Researcher: Which surface does this nanobody cover on its target, a bacterial protein with a HicB-like antitoxin domain?

The target sequence: MKGKYKIIIEWSQEDNAFVVSLPDIEVMQPCTHGESYQEALENAQDVLELLEEVYKQEEKSLPQPTFYG

The starting nanobody, numbered sequentially along the chain: QVQLQESGGGLVQPGGSLRLSCAASGFTFDDPGMSWVRQAPGEGREWVSTIDISSPSTYYADSVEGRFTIARDNVKNTLYLLMDSLKSDDTAVYYCARALPRKGFFIFDYWGQGTQVTVSS

Here is the predicted structure of the unmutated complex.
């Protein structure tokens, strides 16, 4: 994983899962989930790696992350 | 540059039919899958259907299976959604989206402006 993107992990009662949003990334949100915080985080990183690989082939980069402060 | 443009929506009576089209450019149709996603007023987005690229398999949400058909035309670079037996619950804006598969779900990284489908009762 490259870059320092915001990752939001929230419990969803409706879905009975931890849902993941990547607010810096232009995809439909939430974009993945997990049964634990650890799984949700791993899946978030996997989404970022996938997008980096696909966009590299298309000669496009991911958006710049936004930082605290 | 990836571009997606939906068309073919409109007003239809319950039990009626519509065909939606999505003109795609900026990537090849033998790339990642393509999906239809809809959003009813005041609701979140709902996945409708996906056509997979690797072995053209089709997938449907339970709410539309048997009524809707997804298809693609590689020569025209166009995705279709054939909607039959329409119900008021199908009223929504329909988006065409590029679908990237991951661990049994899809990530939608591009979508169009949408086309309105209204099923009046």
């Amino acid at each position: 994983m490259k870059g320092k993107y915001k990752i939001i992990i929230e419990w969803s009662q409706e879905d009975n899962a931890f849902v993941v949003s990547l607010p810096d990334i232009e995809v439909m949100q939430p974009c993945t989930h997990g049964e634990s915080y650890q799984e949700a985080l791993e899946n978030a990183q996997d989404v970022l790696e996938l997008l980096e690989e696909v966009y590299k082939q298309e000669e496009k980069s991911l958006p710049q992350p936004t930082f605290y402060g | 540059q990836v571009q997606l443009q939906e068309s073919g929506g409109g007003l239809v009576q319950p039990g009626g039919s519509l065909r939606l089209s999505c003109a795609a450019s900026g990537f090849t149709f033998d790339d990642p899958g393509m999906s239809w996603v809809r959003q009813a007023p005041g609701e979140g987005r709902e996945w409708v259907s996906t056509i997979d690229i690797s072995s053209p398999s089709t997938y449907y949400a339970d709410s539309v299976e048997g009524r809707f058909t997804i298809a693609r035309d590689n020569v025209k670079n166009t995705l279709y959604l054939l909607m039959d037996s329409l119900k008021s619950d199908d009223t929504a804006v329909y988006y065409c989206a590029r679908a990237l598969p991951r661990k049994g779900f899809f990530i939608f990284d591009y979508w169009g402006q949408g086309t309105q489908v209204t099923v009046s009762s």

Modeller: It covers one face of a target helix, from Asn43 to Glu58, along with the loop around Met28 and the strand around Thr32. The nanobody's CDR3 loop makes most of the contacts, assisted by its framework. All structures and binding outcomes here are predictions from a modelled interface, not measurements.

Researcher: The first step changes the binder's proline 32 to phenylalanine, in CDR1. What happens?

Modeller: It is predicted to improve binding and becomes the current lead. Pro32 has no stable contact, whereas Phe32 rests against target Val54. The larger ring probably helps by covering a hydrophobic spot on the helix.

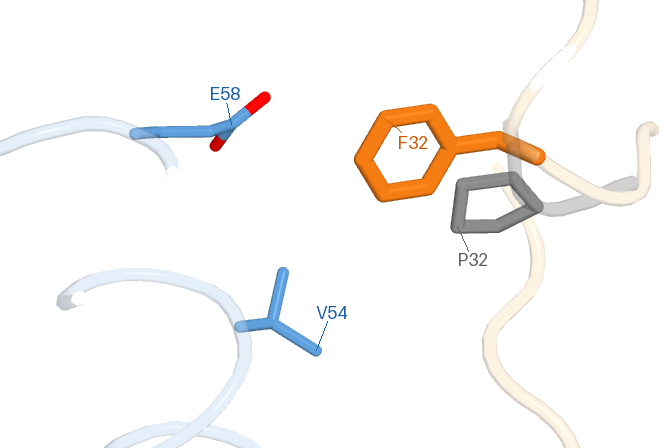
Proline 32 to phenylalanine, with the old side chain gray, the new one orange, and target Val54 and Glu58 blue. The close-ups each come from a single predicted structure, whose polar contacts are dashed; only those that persist from model to model count as bonds in the text.

Researcher: In CDR3, what about leucine 100 to valine, proline 101 to glutamine and arginine 102 to tyrosine?

Modeller: Together they are computed to be strongly unfavorable. Position 100 shifts from target Val54 to Leu50, while 101 still only grazes Leu50. Tyr102 hydrogen-bonds to target Asn43 and Asp46 but gives up arginine's salt bridges with Asp46 and Glu49. Binder Tyr110 also loses its hydrogen bond to target Lys60. No single substitution can be blamed.

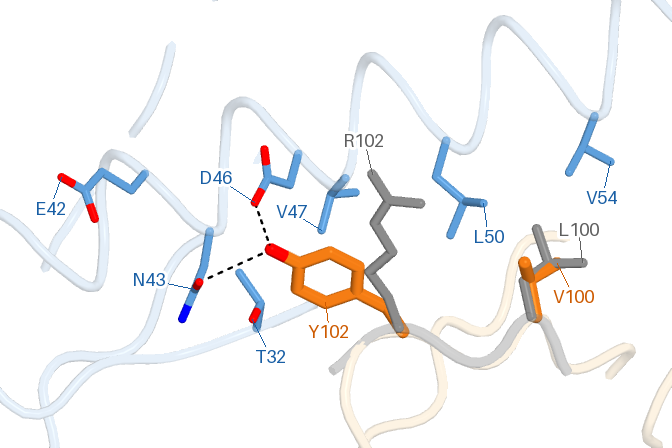
Arginine 102 to tyrosine and leucine 100 to valine, with target Asn43, Asp46, Leu50 and Val54.

Researcher: And proline 101 to leucine, phenylalanine 106 to valine and aspartate 109 to serine?

Modeller: These are predicted to impair binding severely, and the complex cannot be modelled reliably. In the current lead, Pro101 and Phe106 hardly reach the target, but Asp109 lies against target Tyr55 and hydrogen-bonds to it. Losing that bond is one possible cause.

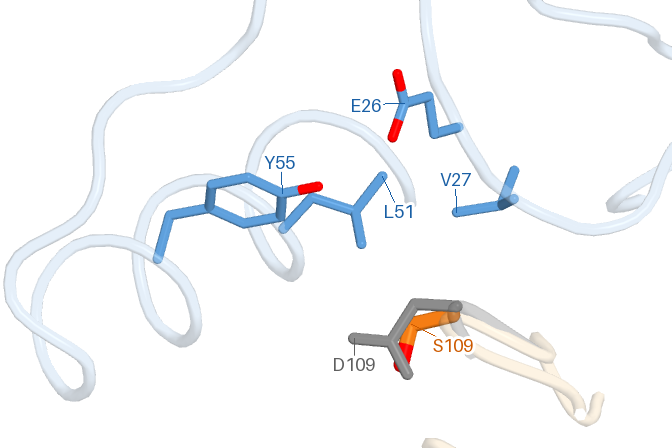
Aspartate 109 to serine, near target Leu51 and Tyr55.

Researcher: How does isoleucine 107 to leucine fare with aspartate 109 to phenylalanine?

Modeller: The pair is computed to be highly unfavorable, with no dependable binding geometry. Ile107 normally sits against target Val27 and Val47, where leucine's different branching may fit poorly. Phenylalanine, meanwhile, cannot supply aspartate's hydrogen bond to target Tyr55.

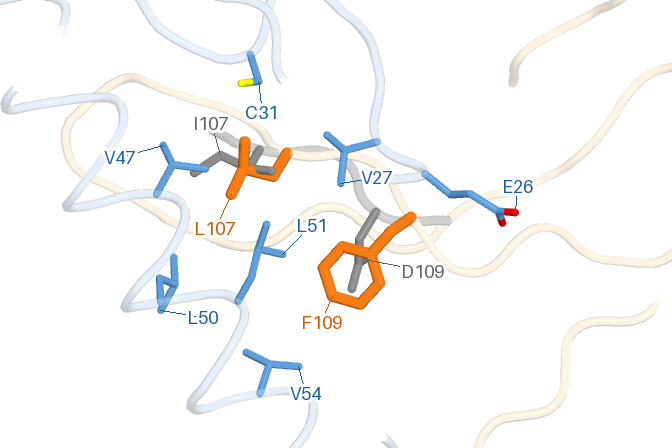
Aspartate 109 to phenylalanine and isoleucine 107 to leucine, with target Val27, Val47 and Leu51.

Researcher: What does isoleucine 107 to aspartate do alone?

Modeller: It is predicted to impair binding greatly. The variant's placement is uncertain, but the old contacts suggest a reason: a carboxylate between two target valines would shed water without gaining a polar partner.

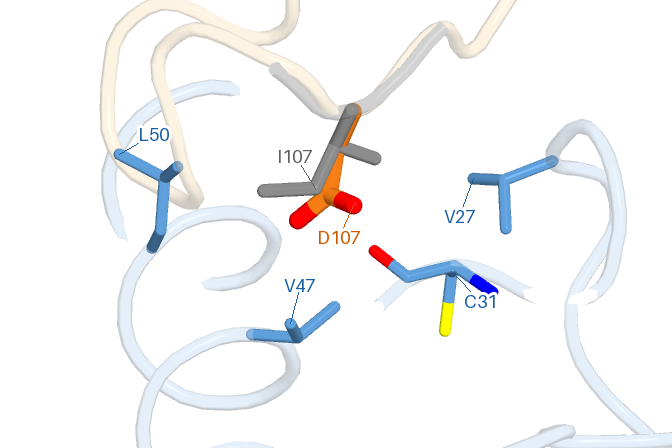
Isoleucine 107 to aspartate, overlaid on the current lead's pose beside target Val27 and Val47.

Researcher: Next come phenylalanine 27 to arginine in CDR1, with arginine 98 to histidine and leucine 100 to phenylalanine in CDR3.

Modeller: This step is computed to be very unfavorable and gives no trustworthy structure. In the current lead, binder Phe27 only brushes target Glu58, Arg98 forms a salt bridge with that glutamate, and Leu100 touches target Val54. Histidine, shorter and mostly neutral, would probably lose the bridge, though its effect is not isolated.

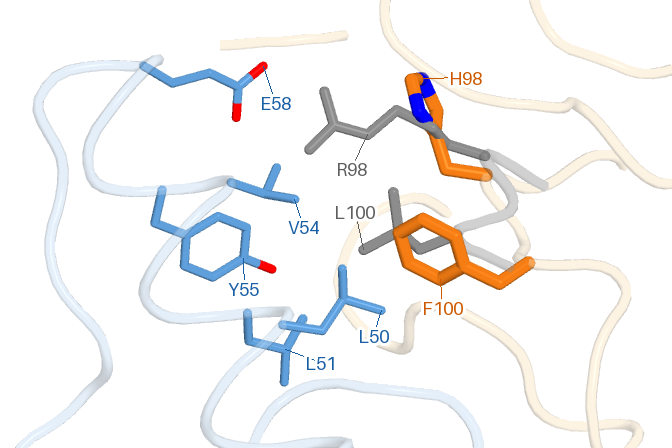
Leucine 100 to phenylalanine and arginine 98 to histidine, overlaid on the current lead's pose near target Val54 and Glu58.

Researcher: What about arginine 102 to phenylalanine, glycine 104 to arginine and phenylalanine 106 to tyrosine?

Modeller: They are predicted to improve binding, and all three enter the current lead. Phe102 trades the salt bridges for broader packing across target Asn43, Asp46, Val47 and Leu50. Neither Arg104 nor Tyr106 holds a contact. Nearby, binder Lys103 gains a hydrogen bond to target Asn43, Ile107 reaches target Cys31, and Phe105 moves from target Thr32 to His33. The credit belongs to the group for now.

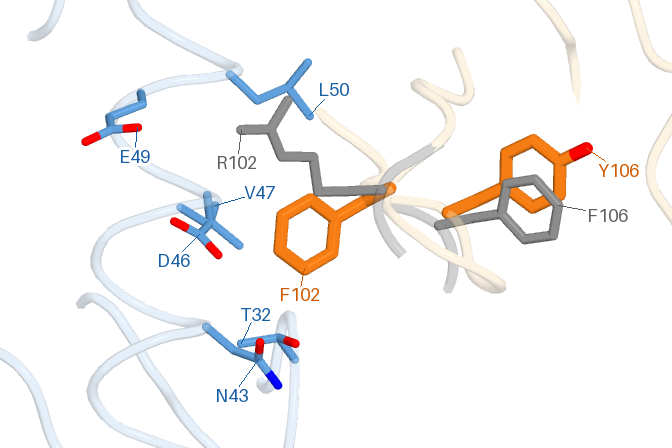
Arginine 102 to phenylalanine and phenylalanine 106 to tyrosine, with target Asn43, Asp46, Val47 and Leu50.

Researcher: Farther along CDR3, how do phenylalanine 108 to leucine and tyrosine 110 to valine fare?

Modeller: They are computed to be strongly unfavorable. Leu108 keeps both the packing and the backbone hydrogen bond with target Met28, but Val110 has no hydroxyl to bond with target Lys60. Framework Arg45 also loses a hydrogen bond to the backbone of target Gln29, and Leu100 leaves target Val54, so the cost may be spread widely.

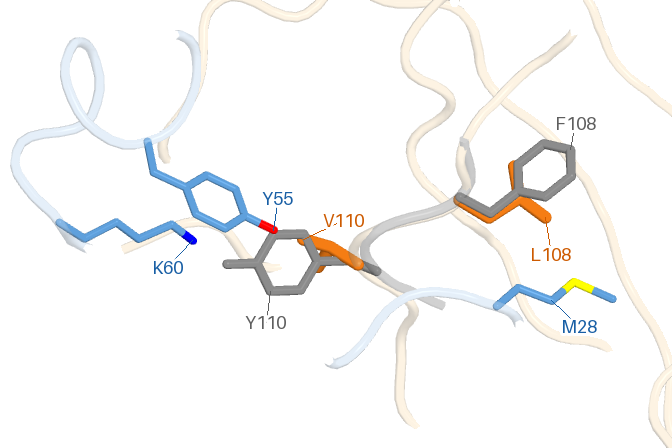
Phenylalanine 108 to leucine and tyrosine 110 to valine, with target Met28, Tyr55 and Lys60.

Researcher: Suppose the only substitution is phenylalanine 102 to arginine, restoring the starting residue.

Modeller: That is predicted to impair binding, so Phe102 stays. Arginine touches target Asp46 and Leu50 and bonds to the Asp46 backbone, but no longer covers Asn43 or Val47. Binder Lys103 also stops packing against target Asp46. This step isolates position 102 and suggests that a flat ring suits this patch better than a flexible, charged chain, despite the acidic neighbours.

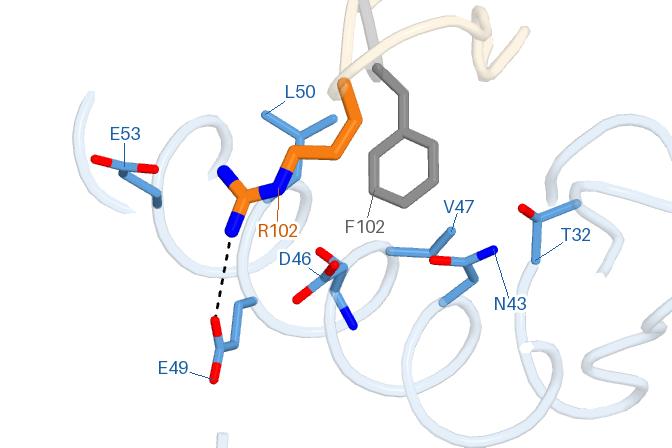
Phenylalanine 102 to arginine, against target Asn43, Asp46, Val47 and Leu50.

Researcher: And phenylalanine 108 to proline?

Modeller: The substitution is computed to be unfavorable. Pro108 retains the packing and a backbone hydrogen bond with target Met28, but framework Arg45 loses target Met28 and Gln29, and Lys103 loses its packing against target Asp46. The aromatic ring may help hold the neighbouring contacts in place.

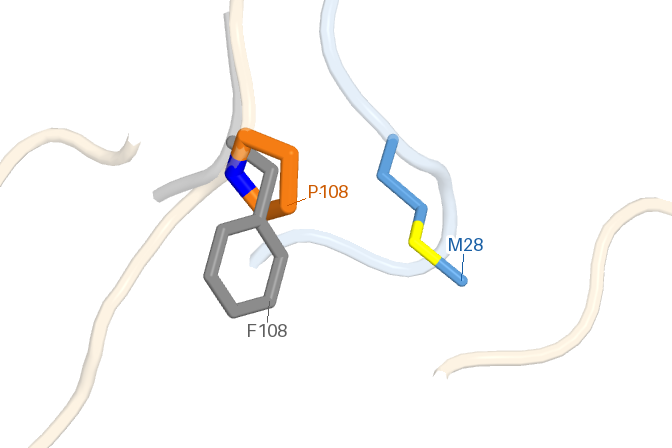
Phenylalanine 108 to proline, beside target Met28.

Researcher: What follows from lysine 103 to serine with isoleucine 107 to tryptophan?

Modeller: They are predicted to impair binding severely, leaving no reliable bound arrangement. Lys103 in the current lead hydrogen-bonds to target Asn43 and forms a salt bridge with Asp46, which neutral serine cannot reproduce. Tryptophan may also be too bulky for the space among target Val27, Cys31 and Val47.

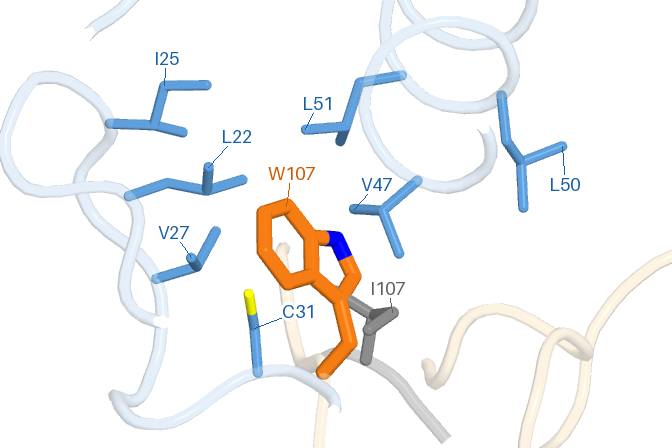
Isoleucine 107 to tryptophan, among target Val27, Cys31, Val47 and Leu51.

Researcher: Now take alanine 97 to isoleucine, phenylalanine 108 to leucine and tyrosine 110 to alanine.

Modeller: That set is computed to be highly unfavorable. Position 97 loses its faint touch on target Met28, while Leu108 keeps its contacts there. Ala110 gives up the bond to target Lys60, and Arg45 again loses target Gln29. This resembles the earlier pair at 108 and 110, but both variants carry Leu108, so the tyrosine's own share remains unresolved.

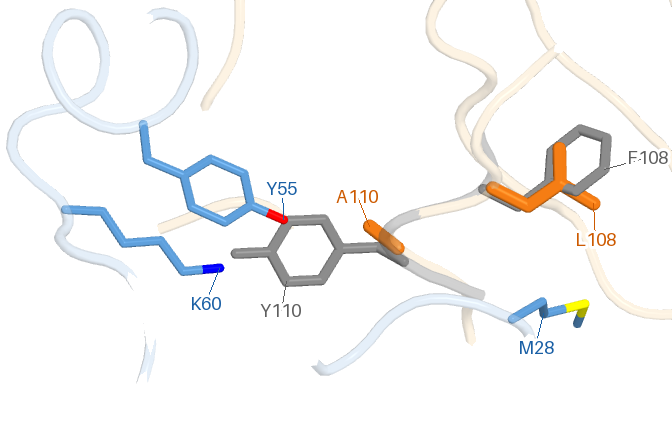
Phenylalanine 108 to leucine and tyrosine 110 to alanine, with target Met28, Tyr55 and Lys60.

Researcher: What about phenylalanine 108 to tryptophan with aspartate 109 to tyrosine?

Modeller: These are predicted to impair binding greatly. Trp108 preserves the contacts with target Met28, but Tyr109 abandons target Tyr55 for Val54. Binder Phe32 loses that same valine, and Ile107 loses target Cys31. The larger rings may be displacing their neighbours.

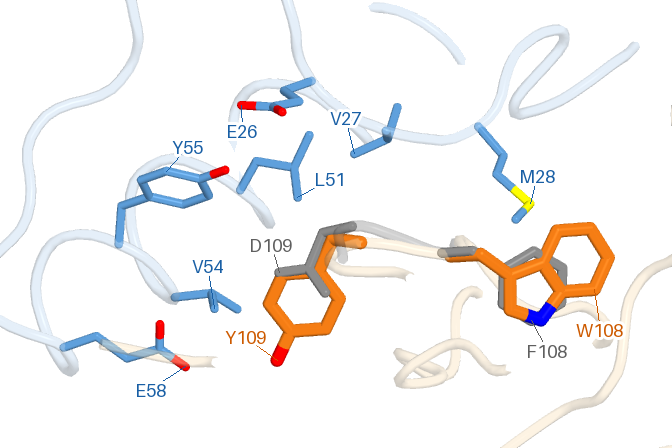
Aspartate 109 to tyrosine and phenylalanine 108 to tryptophan, with target Met28, Val54 and Tyr55.

Researcher: How do lysine 103 to tyrosine and tyrosine 110 to glutamate compare with the current lead?

Modeller: They are computed to be unfavorable. Tyr103 hydrogen-bonds to target Asp46, but lacks lysine's salt bridge there and its bond to Asn43. Glu110 replaces the hydrogen bond to target Lys60 with a salt bridge. A new charge pair thus need not bring a net gain, although the two effects cannot be separated.

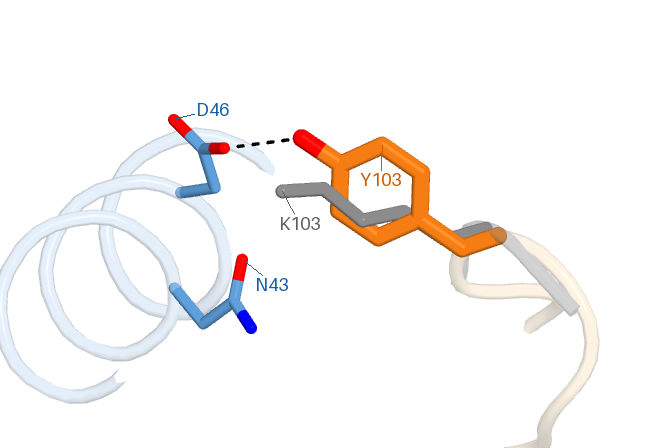
Lysine 103 to tyrosine, beside target Asn43 and Asp46.

Researcher: And isoleucine 107 to proline?

Modeller: On its own, it is predicted to impair binding sharply. Pro107 keeps target Val47 but loses Val27 and Cys31. Binder Leu100 and Phe105 gain contacts, while Lys103 and Asp109 lose packing against target Asp46 and Tyr55, respectively. Proline probably underfills the hydrophobic site and may reshape the loop.

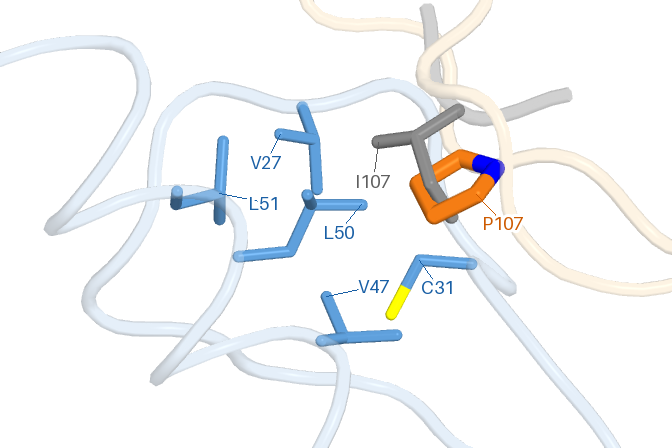
Isoleucine 107 to proline, among target Val27, Cys31 and Val47.

Researcher: What happens with arginine 104 to glycine and phenylalanine 105 to histidine?

Modeller: The pair is computed to be favorable and joins the current lead. Position 104 has no lasting contact either way. Where Phe105 leans on target His33, His105 sits against Thr32 and hydrogen-bonds to both it and the Cys31 backbone. Binder Leu100 also gains target Leu50, and Phe102 gains target Thr32. A polar ring plausibly suits this strand, though glycine's flexibility may contribute.

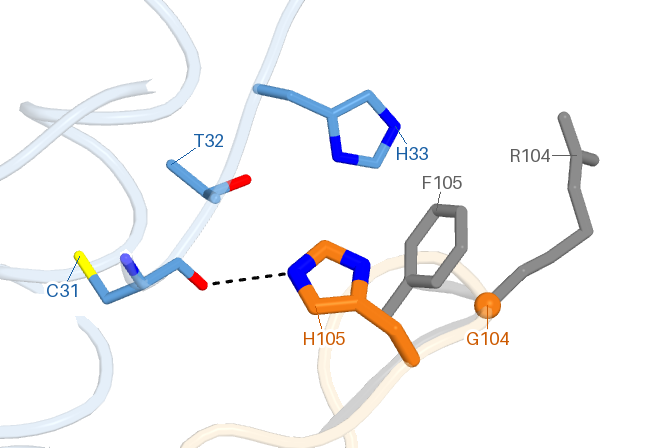
Phenylalanine 105 to histidine and arginine 104 to glycine, with target Cys31, Thr32 and His33.

Researcher: What about phenylalanine 102 to asparagine, histidine 105 to tyrosine and isoleucine 107 to valine?

Modeller: This step is predicted to impair binding. Of the broad patch under Phe102, Asn102 retains only target Leu50. Tyr105 still bonds to target Thr32 but not the Cys31 backbone, Val107 exchanges target Cys31 for Leu50, and Lys103 loses target Asn43. Reduced coverage of the helix is a likely contributor.

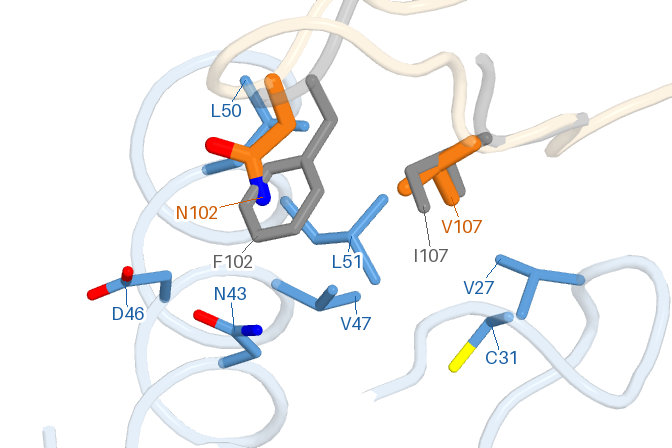
Isoleucine 107 to valine and phenylalanine 102 to asparagine, with target Val27, Asn43, Val47 and Leu50.

Researcher: Which design comes out best overall?

Modeller: It is this one: QVQLQESGGGLVQPGGSLRLSCAASGFTFDDFGMSWVRQAPGEGREWVSTIDISSPSTYYADSVEGRFTIARDNVKNTLYLLMDSLKSDDTAVYYCARALPFKGHYIFDYWGQGTQVTVSS

It carries proline 32 to phenylalanine, arginine 102 to phenylalanine, phenylalanine 105 to histidine and phenylalanine 106 to tyrosine, with position 104 back at glycine. Its interface is modelled with confidence, and its predicted binding is far better than the starting nanobody's.

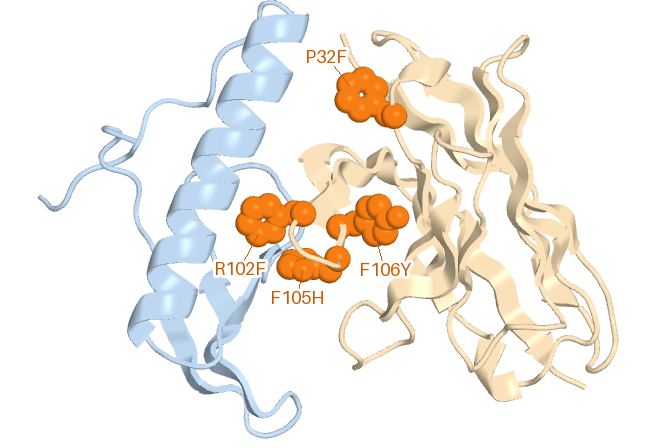
The whole complex, with the target pale blue, the binder pale orange, and side chains that differ from the start as orange spheres.

Researcher: So what does this target want from a binder?

Modeller: The predictions favor a closely fitted hydrophobic centre. Binder Ile107 sits among target Val27, Cys31 and Val47, while Phe102, Leu100 and Phe32 cover the helix. Binder Phe108 meets target Met28 alongside framework Val37, Arg45 and Trp111.

Around that centre they favor matched polar partners: binder His105 for the target strand, Lys103 for target Asn43 and Asp46, Arg98 for Glu58, Asp109 for Tyr55, and Tyr110 for Lys60. These preferences are less certain because they rest on combined substitutions.

The clearest things to avoid are aspartate or proline at binder position 107, followed by proline at 108 or 32 and arginine at 102. Extra bulk at 107 to 109 is also computed to be unfavorable in the combinations tried.